Biochemist: The target is an alpha/beta hydrolase from Salinimicrobium, possibly a single domain of it.

Target sequence: MKKVFSVLLLLFLSNSLSAQEITGDWYGELIVQDRNMGIVFHISENKDGYTTTLDSPAQNAFDIPVESTSFKDNVLEVKAPKLGGFHFKGRLKQEELSGSLRQGGALVPLKLSRGKPEDVKEEAKKE

Starting nanobody, numbered sequentially along the chain: DVQLVESGGGLVQPGGSLRLSCAASESVFSIGVLAWYRQGPGEQRELVAVIFTDGEINYADSVKGRFTISRDNAKNMVYLLMSNLRPEDTAVYYCNRIFLGPWGQGTQVTVSS

Modelled complex:
């Protein structure tokens, strides 16, 4: 009775943790000719897998859909050929997505996290 | 859907000047960051000049001092004034938003004697 109960619990927790690891909002900055431009991924899960929309706030562009989103083995791929060949590939590690973005023949680094940039500073100053 | 239409290209001699225009189908207020790109024969498309929402402007090193990007928000226009043109500036020039498509047909600039 206890052992069967424990096995079922582990299965539920495993599935819940996997789904929560990549979904939600991810905040990053792209470097365009030495200037940072914010970018946001909004990742959702449905019966067919993952979907993503993009924000580019400096361009007043929000909820831009992408053509494909995949997450396997801790690697996220977001592809939007209609956005000039937009292709992000990054690895999830400890709530941070680290990877690169390809667009228009350029490959640039891109790191995304859960927190807006200013939120991290407050943790270091507990006085 | 934002549509950006390029014009003003042509044939020009080395040392000459051209002004390219980019007409937006929607308010420039809703467009944000705009850029000029170019693609030479057999080459990849490269970023040439960018104008940010706050008016900051950056140029590729290859065109700095020779090209000027500007924006007229009232007319929904972005311009690229090209001066002291060289044969290596020969390309199709495109106007677009950073990381946002689709690409227009562009406008051909040919610098030749």
């Amino acid at each position: 009775m206890k052992k069967v109960f424990s096995v079922l619990l582990l299965l539920f927790l495993s599935n819940s943790l996997s789904a929560q690891e990549i979904t939600g909002d991810w905040y990053g900055e792209l470097i365009v000719q030495d200037r940072n431009m914010g970018i946001v991924f909004h990742i959702s899960e449905n019966k067919d897998g993952y979907t993503t929309t993009l924000d580019s706030p400096a361009q007043n562009a929000f909820d831009i859909p992408v053509e494909s989103t995949s997450f396997k083995d801790n690697v996220l791929e977001v592809k939007a050929p209609k956005l000039g060949g937009f292709h992000f590939k990054g690895r999830l590690k400890q709530e941070e997505l680290s990877g690169s973005l390809r667009q228009g023949g350029a490959l640039v680094p891109l790191k995304l996290s859960r927190g807006k940039p200013e939120d991290v500073k407050e943790e270091a100053k507990k006085e | 859907d934002v549509q950006l239409v390029e014009s003003g290209g042509g044939l020009v001699q080395p040392g000459g000047s051209l002004r390219l225009s980019c007409a937006a189908s929607e308010s420039v207020f809703s467009i944000g960051v705009l850029a000029w790109y170019r693609q030479g024969p057999g080459e990849q498309r490269e970023l040439v000049a960018v104008i940010f929402t706050d008016g900051e402007i950056n140029y590729a090193d290859s065109v700095k001092g020779r090209f000027t990007i500007s924006r007229d928000n009232a007319k929904n226009m972005v311009y690229l004034l090209m001066s002291n043109l060289r044969p290596e500036d020969t390309a199709v020039y495109y106007c677009n938003r950073i990381f946002l498509g689709p690409w227009g047909q562009g406008t051909q600039v040919t610098v030749s004697s």

Structural biologist: Every structure and binding effect we discuss is a computed prediction rather than a measurement.

Biochemist: Sort the nanobody replacement Tyr59Pro into one of three predicted bins: stronger binder, weaker binder or no change.

Structural biologist: Stronger binder, by prediction. The starting design has no reliable placement on the target, whereas this one settles with Pro59, in CDR2, just brushing target Gln33. So light a contact hardly explains the gain, though proline may help by restricting the backbone. This design becomes the parent, the one we edit and compare against.

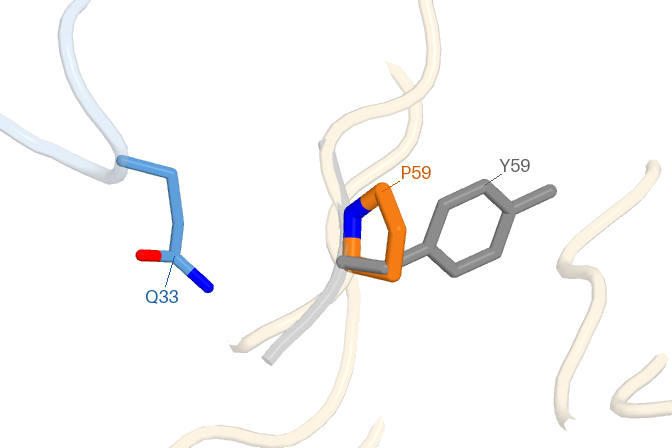
Tyr59Pro beside target Gln33, with the old side chain gray, the new one orange and target residues blue. The close-ups each come from a single predicted structure, whose polar contacts are dashed; a bond that most other predictions lack is treated as absent in the text.

Biochemist: How does Ile98Glu compare with the parent in predicted affinity?

Structural biologist: It falls far short. Ile98, in CDR3, rests against target Val32, Met37 and Gln59, and its backbone hydrogen-bonds to that glutamine. With glutamate, the nanobody has no convincing docked position. A charge is probably costly against this largely nonpolar patch, so Ile98 stays.

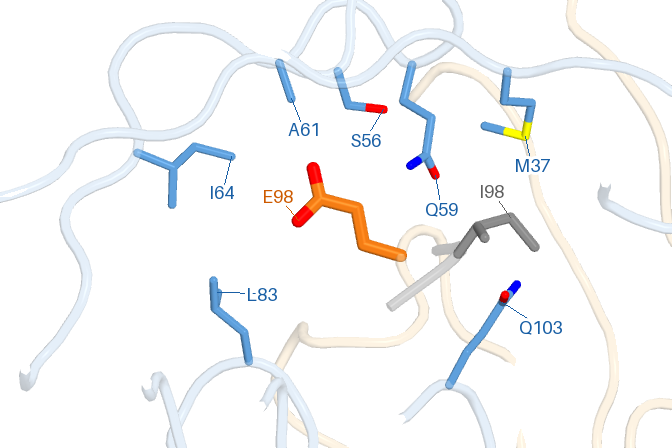
Ile98Glu overlaid on the parent's pose, near target Met37, Gln59 and Gln103.

Biochemist: How does Phe99Tyr affect the computed thermodynamic favourability of binding?

Structural biologist: It goes up. Phe99, in CDR3, lies against target Leu30, Phe86, Leu101 and Gln103. Tyrosine keeps those contacts, adds Ile39 and Ser56, and hydrogen-bonds to Ser56 and the Gly38 backbone, so its hydroxyl seems to find partners around a greasy pocket. Its own backbone also bonds to target Gln103. Tyr99 is carried forward.

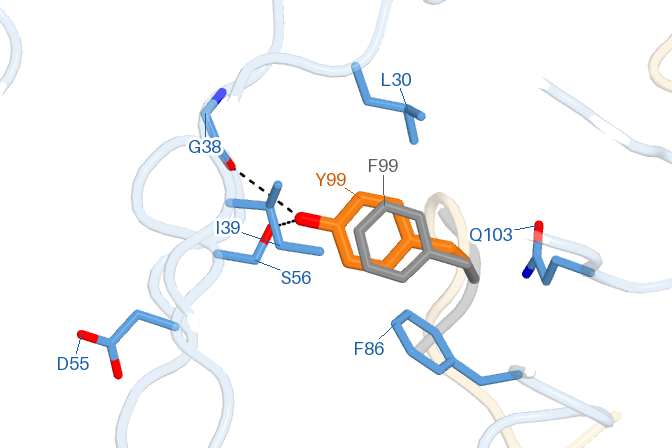
Phe99Tyr among target Leu30, Gly38, Ile39, Ser56, Phe86 and Gln103.

Biochemist: Which predicted bin does Tyr99Pro belong in?

Structural biologist: Weaker binder, by a wide margin. Tyrosine's packing and hydrogen bonds give way to a complex with no dependable arrangement. Proline lacks an amide hydrogen and restricts the chain, either of which could disrupt the backbone bond to target Gln103. The parent keeps Tyr99.

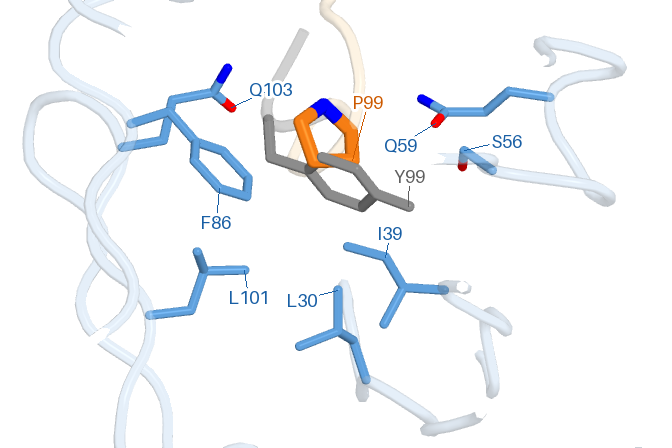
Tyr99Pro near target Leu30, Ile39, Phe86 and Gln103.

Biochemist: Where does Thr53Ala stand against the parent in modelled affinity?

Structural biologist: It matches the parent closely. Thr53, in CDR2, only grazes target Ala58, and alanine makes no lasting contact. This side chain apparently contributes little, and the replacement is not adopted.

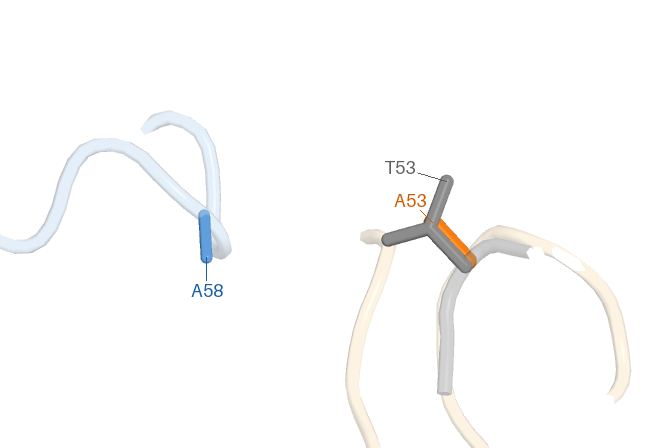
Thr53Ala beside target Ala58.

Biochemist: What does Tyr99Val do to the predicted favourability of binding?

Structural biologist: It rises. Valine gives up tyrosine's side-chain hydrogen bonds and most of its packing, keeping target Phe86 and the backbone bond to Gln103. Elsewhere, binder Val33 gains a backbone bond to target Gln59, binder Pro59 gains one to target Gln33, and binder Val50 meets target Val32. Lost are binder Ser30's backbone bond to target Asn60, and the packing of binder Val33 and Leu100 on target Ala58 and Ile64, respectively.

Biochemist: Why would a smaller side chain help?

Structural biologist: My inference is that it lets the whole nanobody seat differently while preserving the backbone bond that tyrosine also makes. Val99 joins the parent.

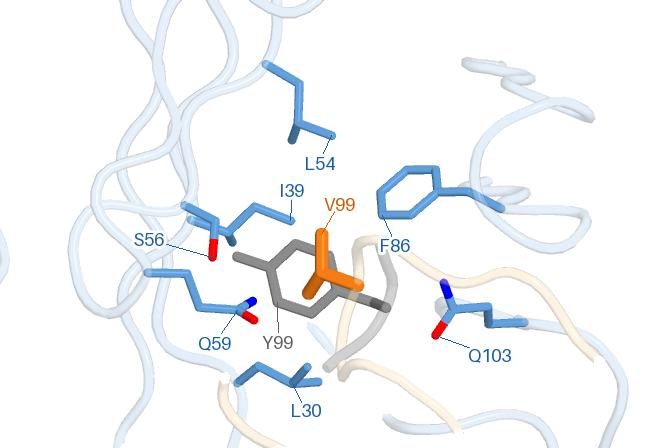
Tyr99Val among target Leu30, Ile39, Phe86 and Gln103.

Biochemist: Give me the predicted bin for Thr53Ala/Pro59Leu/Ile98Pro.

Structural biologist: Much weaker binder. In the parent, Thr53 skims target Ala58, Pro59 makes its backbone bond to target Gln33, and Ile98 touches target Val32 and Met37 while bonding to Gln59. The variant cannot be placed with confidence. Thr53Ala alone was neutral in an earlier parent, which casts suspicion on the other two, but this design cannot separate them. None is kept.

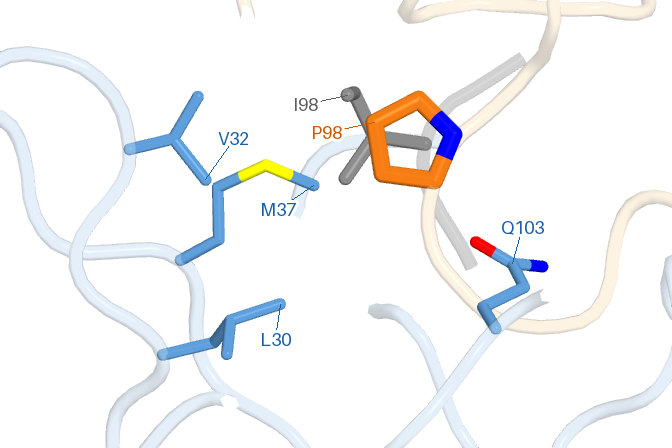
Ile98Pro overlaid on the parent's pose, near target Leu30, Val32, Met37 and Gln103.

Biochemist: How does Ile98Pro alone compare with the parent in expected affinity?

Structural biologist: It falls well below. Proline retains target Met37 and the backbone bond to Gln59 but loses Val32, and binder Val33 loses its own bond to target Gln59. A new bond from binder Thr53 to the target Ala58 backbone, and packing of Val99 on target Ile39, do not compensate. With the glutamate result, this suggests that position 98 needs a nonpolar side chain of some reach. Isoleucine remains.

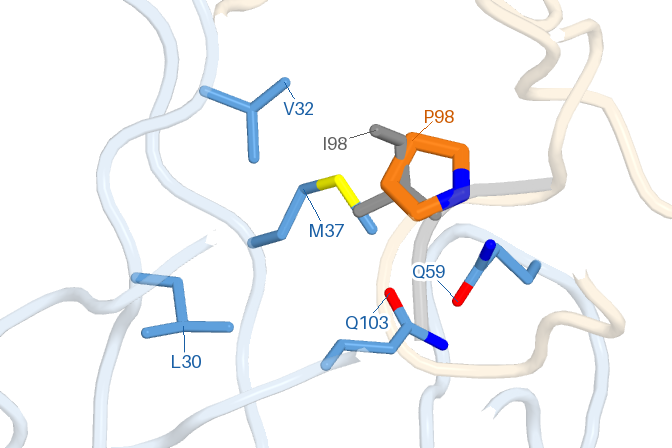
Ile98Pro near target Val32, Met37 and Gln59.

Biochemist: How does the computed favourability of binding respond to Leu100Ser?

Structural biologist: It drops sharply. Leu100, in CDR3, leans on target Gln59 and Ala61, and with serine no trustworthy binding mode emerges. A small polar side chain probably cannot cover the surface that leucine buries. The parent is unchanged.

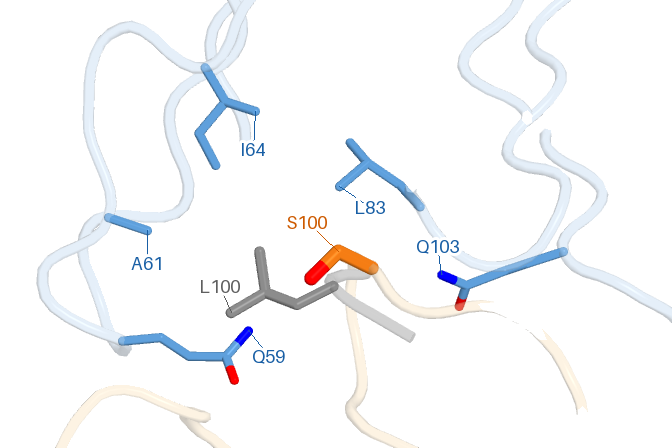
Leu100Ser overlaid on the parent's pose, near target Gln59, Ala61 and Ile64.

Biochemist: Into which predicted bin does Pro59Leu go on its own?

Structural biologist: Weaker binder, and greatly so. Pro59 makes a backbone bond to target Gln33, while the leucine variant has no settled placement. Tyrosine here also left the docking uncertain, so proline's constraint on the backbone may matter more than a larger hydrophobic surface. We keep Pro59.

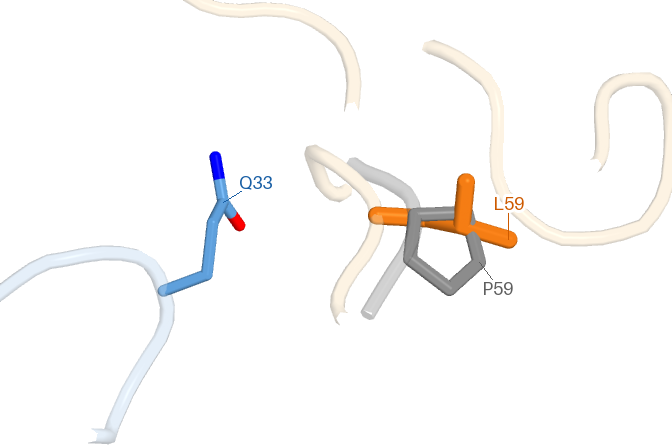
Pro59Leu beside target Gln33.

Biochemist: How does Asp54Gln measure up to the parent in predicted affinity?

Structural biologist: It trails far behind. Asp54, in CDR2, forms a salt bridge with target Arg35. Glutamine makes no steady contact, and binder Pro59 also loses its bond to target Gln33. The negative charge seems to anchor this loop, which a neutral amide cannot do. Asp54 stays.

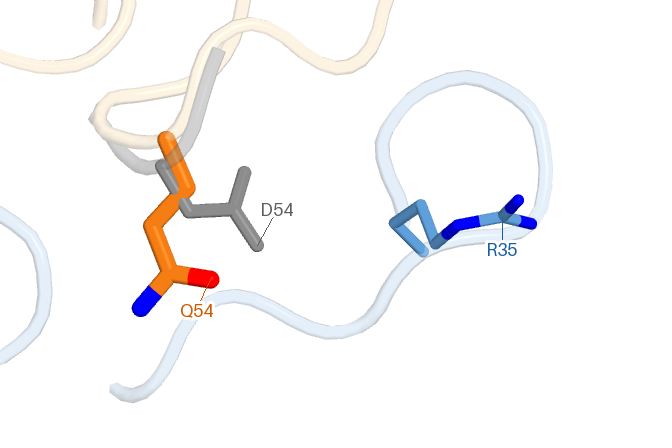
Asp54Gln beside target Arg35.

Biochemist: What happens to the modelled favourability of binding with Ile31Asn/Phe52Trp/Asn58Gly?

Structural biologist: It goes up. In CDR1, Ile31 just reaches target Gln59, while asparagine lightly touches Ala58, Gln59 and Asn60. In CDR2, Phe52 lies against target Val32 and Arg35, and the larger tryptophan extends to Met37. Asn58 packs against target Gln33 and bonds to its backbone, whereas glycine merely brushes it. Binder Leu100 also trades target Ala61 for Ser56.

The broader aromatic surface is a plausible contributor, but no replacement is tested alone, so none can take the credit. All three enter the parent.

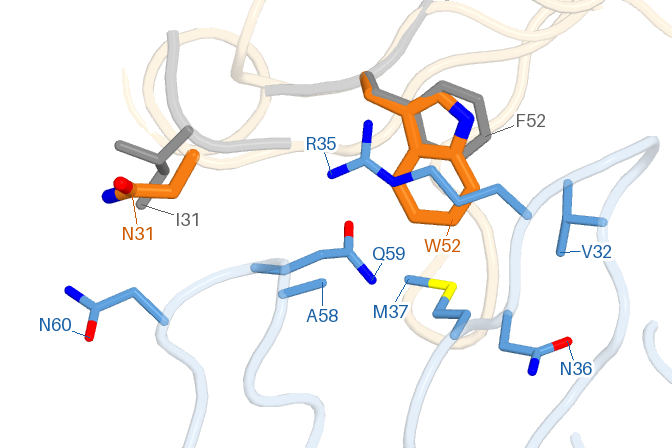
Phe52Trp and Ile31Asn near target Val32, Arg35, Met37, Ala58, Gln59 and Asn60.

Biochemist: Which bin do the predictions give Leu100Trp?

Structural biologist: Much weaker binder. Leucine sits against target Ser56 and Gln59. Tryptophan keeps Ser56 and reaches Ala61 and Leu83, but leaves Gln59, and the binder's framework Trp103 stops packing against target Gln103. The bulky ring probably shifts the neighbouring interface. As serine also does poorly, fit seems to matter more than sheer size. Leu100 is retained.

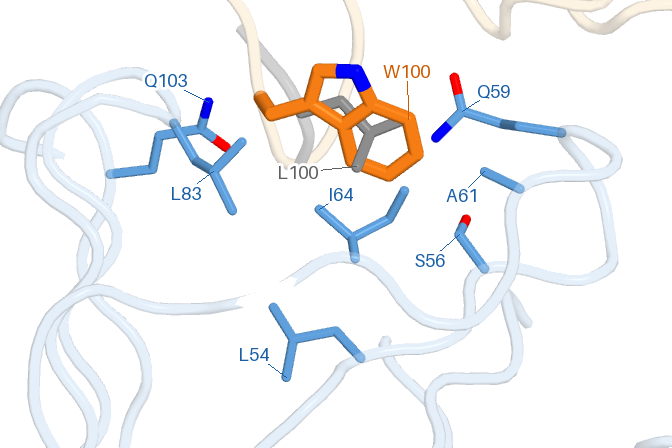
Leu100Trp among target Ser56, Gln59, Ala61, Leu83 and Gln103.

Biochemist: How does Thr53Ala/Ile98Pro/Val99Gly compare with the parent in computed affinity?

Structural biologist: It falls far short. Ala53 loses the faint contact with target Ala58, while Pro98 keeps Met37 and the backbone bond to Gln59. Val99 in this parent nestles against target Ile39, Leu54 and Phe86 and bonds to Gln103; glycine only skims Phe86 and Gln103. Binder Val33 loses its bond to target Gln59, and binder Trp103 its packing on target Gln103.

Binder Val33 and Leu100 do pick up target Ala58 and Ile64, respectively, and Gly58 gains a backbone bond to target Gln33. Emptying the pocket probably hurts, but Ile98Pro was already damaging alone, so glycine's share is unknown. The parent stands.

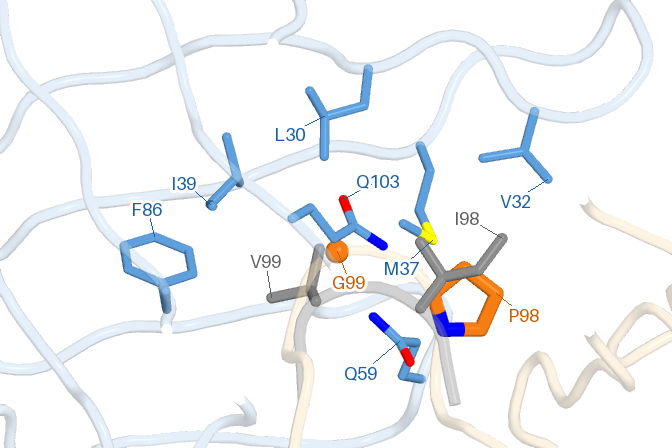
Val99Gly and Ile98Pro near target Met37, Ile39, Gln59, Phe86 and Gln103.

Biochemist: How is the predicted favourability of binding affected by Glu56Gly?

Structural biologist: It is essentially unaffected. Glu56, in CDR2, forms a salt bridge with target Arg35, which glycine hardly touches. Asp54 pairs with the same arginine and may be enough alone, so two salt bridges that look alike need not matter equally. The parent keeps Glu56.

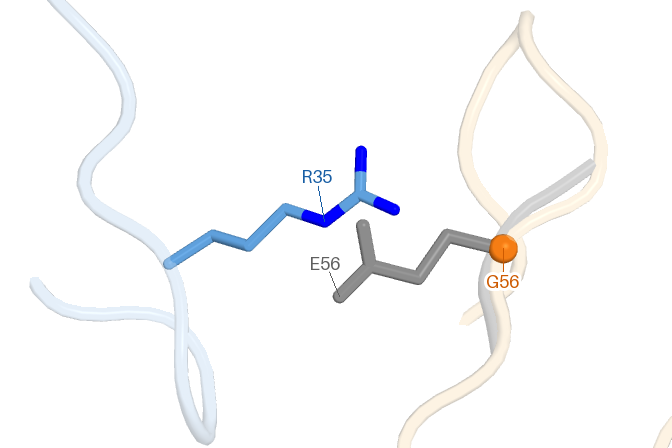
Glu56Gly beside target Arg35.

Biochemist: What is the predicted bin for Gly32Asp/Val33Gly/Pro59Thr?

Structural biologist: Weaker binder, by a long way. In CDR1, Gly32 grazes target Gln59, and Val33 packs against target Met37 and Gln59, with a backbone bond to the latter. Pro59 now only brushes target Gln33. The variant has no credible docked arrangement. Added charge, lost packing or a looser backbone could each be responsible, and all three replacements are dropped.

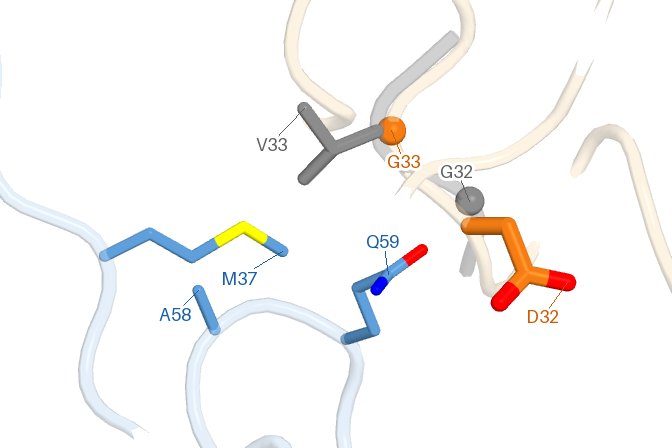
Val33Gly and Gly32Asp overlaid on the parent's pose, near target Met37, Ala58 and Gln59.

Biochemist: Where does Leu100Gly stand against the parent in expected affinity?

Structural biologist: Far below it. Leucine's packing on target Ser56 and Gln59 gives way to glancing contacts with Lys82, Leu83 and Gly84. Target Gln103 also loses both its bond to the Val99 backbone and its packing with binder Trp103. Together with serine and tryptophan, this suggests that a medium-sized hydrophobic side chain holds CDR3 in place. Leu100 stays.

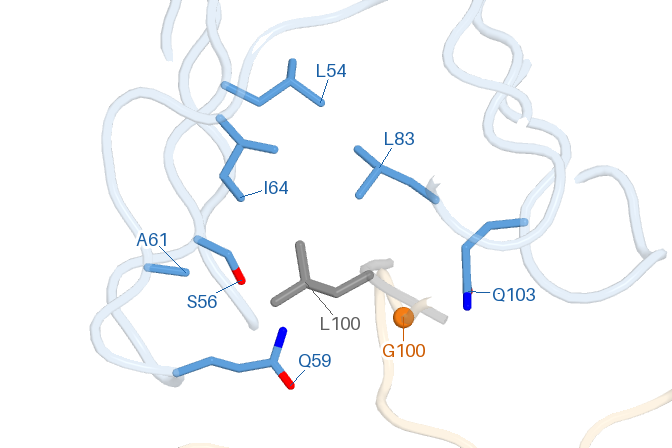
Leu100Gly near target Ser56, Gln59, Leu83 and Gln103.

Biochemist: Which design comes out best overall?

Structural biologist: The one carrying Ile31Asn/Phe52Trp/Asn58Gly/Tyr59Pro/Phe99Val. It is predicted to bind far better than the start, with a confidently modelled interface.

Final sequence: DVQLVESGGGLVQPGGSLRLSCAASESVFSNGVLAWYRQGPGEQRELVAVIWTDGEIGPADSVKGRFTISRDNAKNMVYLLMSNLRPEDTAVYYCNRIVLGPWGQGTQVTVSS

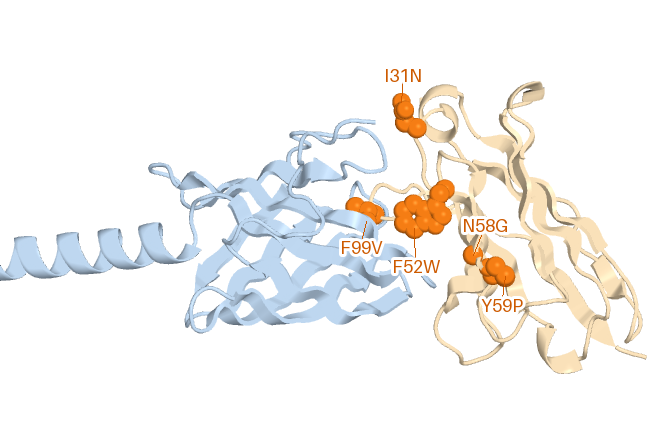
The final complex, with the target pale blue, the binder pale orange and side chains that differ from the start as orange spheres.

Biochemist: What does this target want from a binder?

Structural biologist: The predictions favour a compact hydrophobic stretch in CDR3: Ile98 against target Met37, Val99 against target Ile39, Leu54 and Phe86, and Leu100 against target Ser56 and Gln59. Backbone hydrogen bonds accompany that packing, from binder Val33 and Ile98 to target Gln59, and from Val99 to target Gln103.

In CDR2, they favour a negative charge at 54 facing target Arg35 and proline at 59. Trp52 covers target Val32, Arg35 and Met37, though its benefit is not isolated. Binder Asn96 and the framework's Trp103 also engage target Gln103, while framework Tyr37, Arg45 and Leu47 meet target Ala106, Gly105 and Gln33, respectively; none of these is varied.

Binder positions 53 and 56 appear tolerant of smaller side chains. The predictions argue against glutamate at 98, proline at 98 or 99, very small or very bulky residues at 100, leucine at 59, and neutralising Asp54.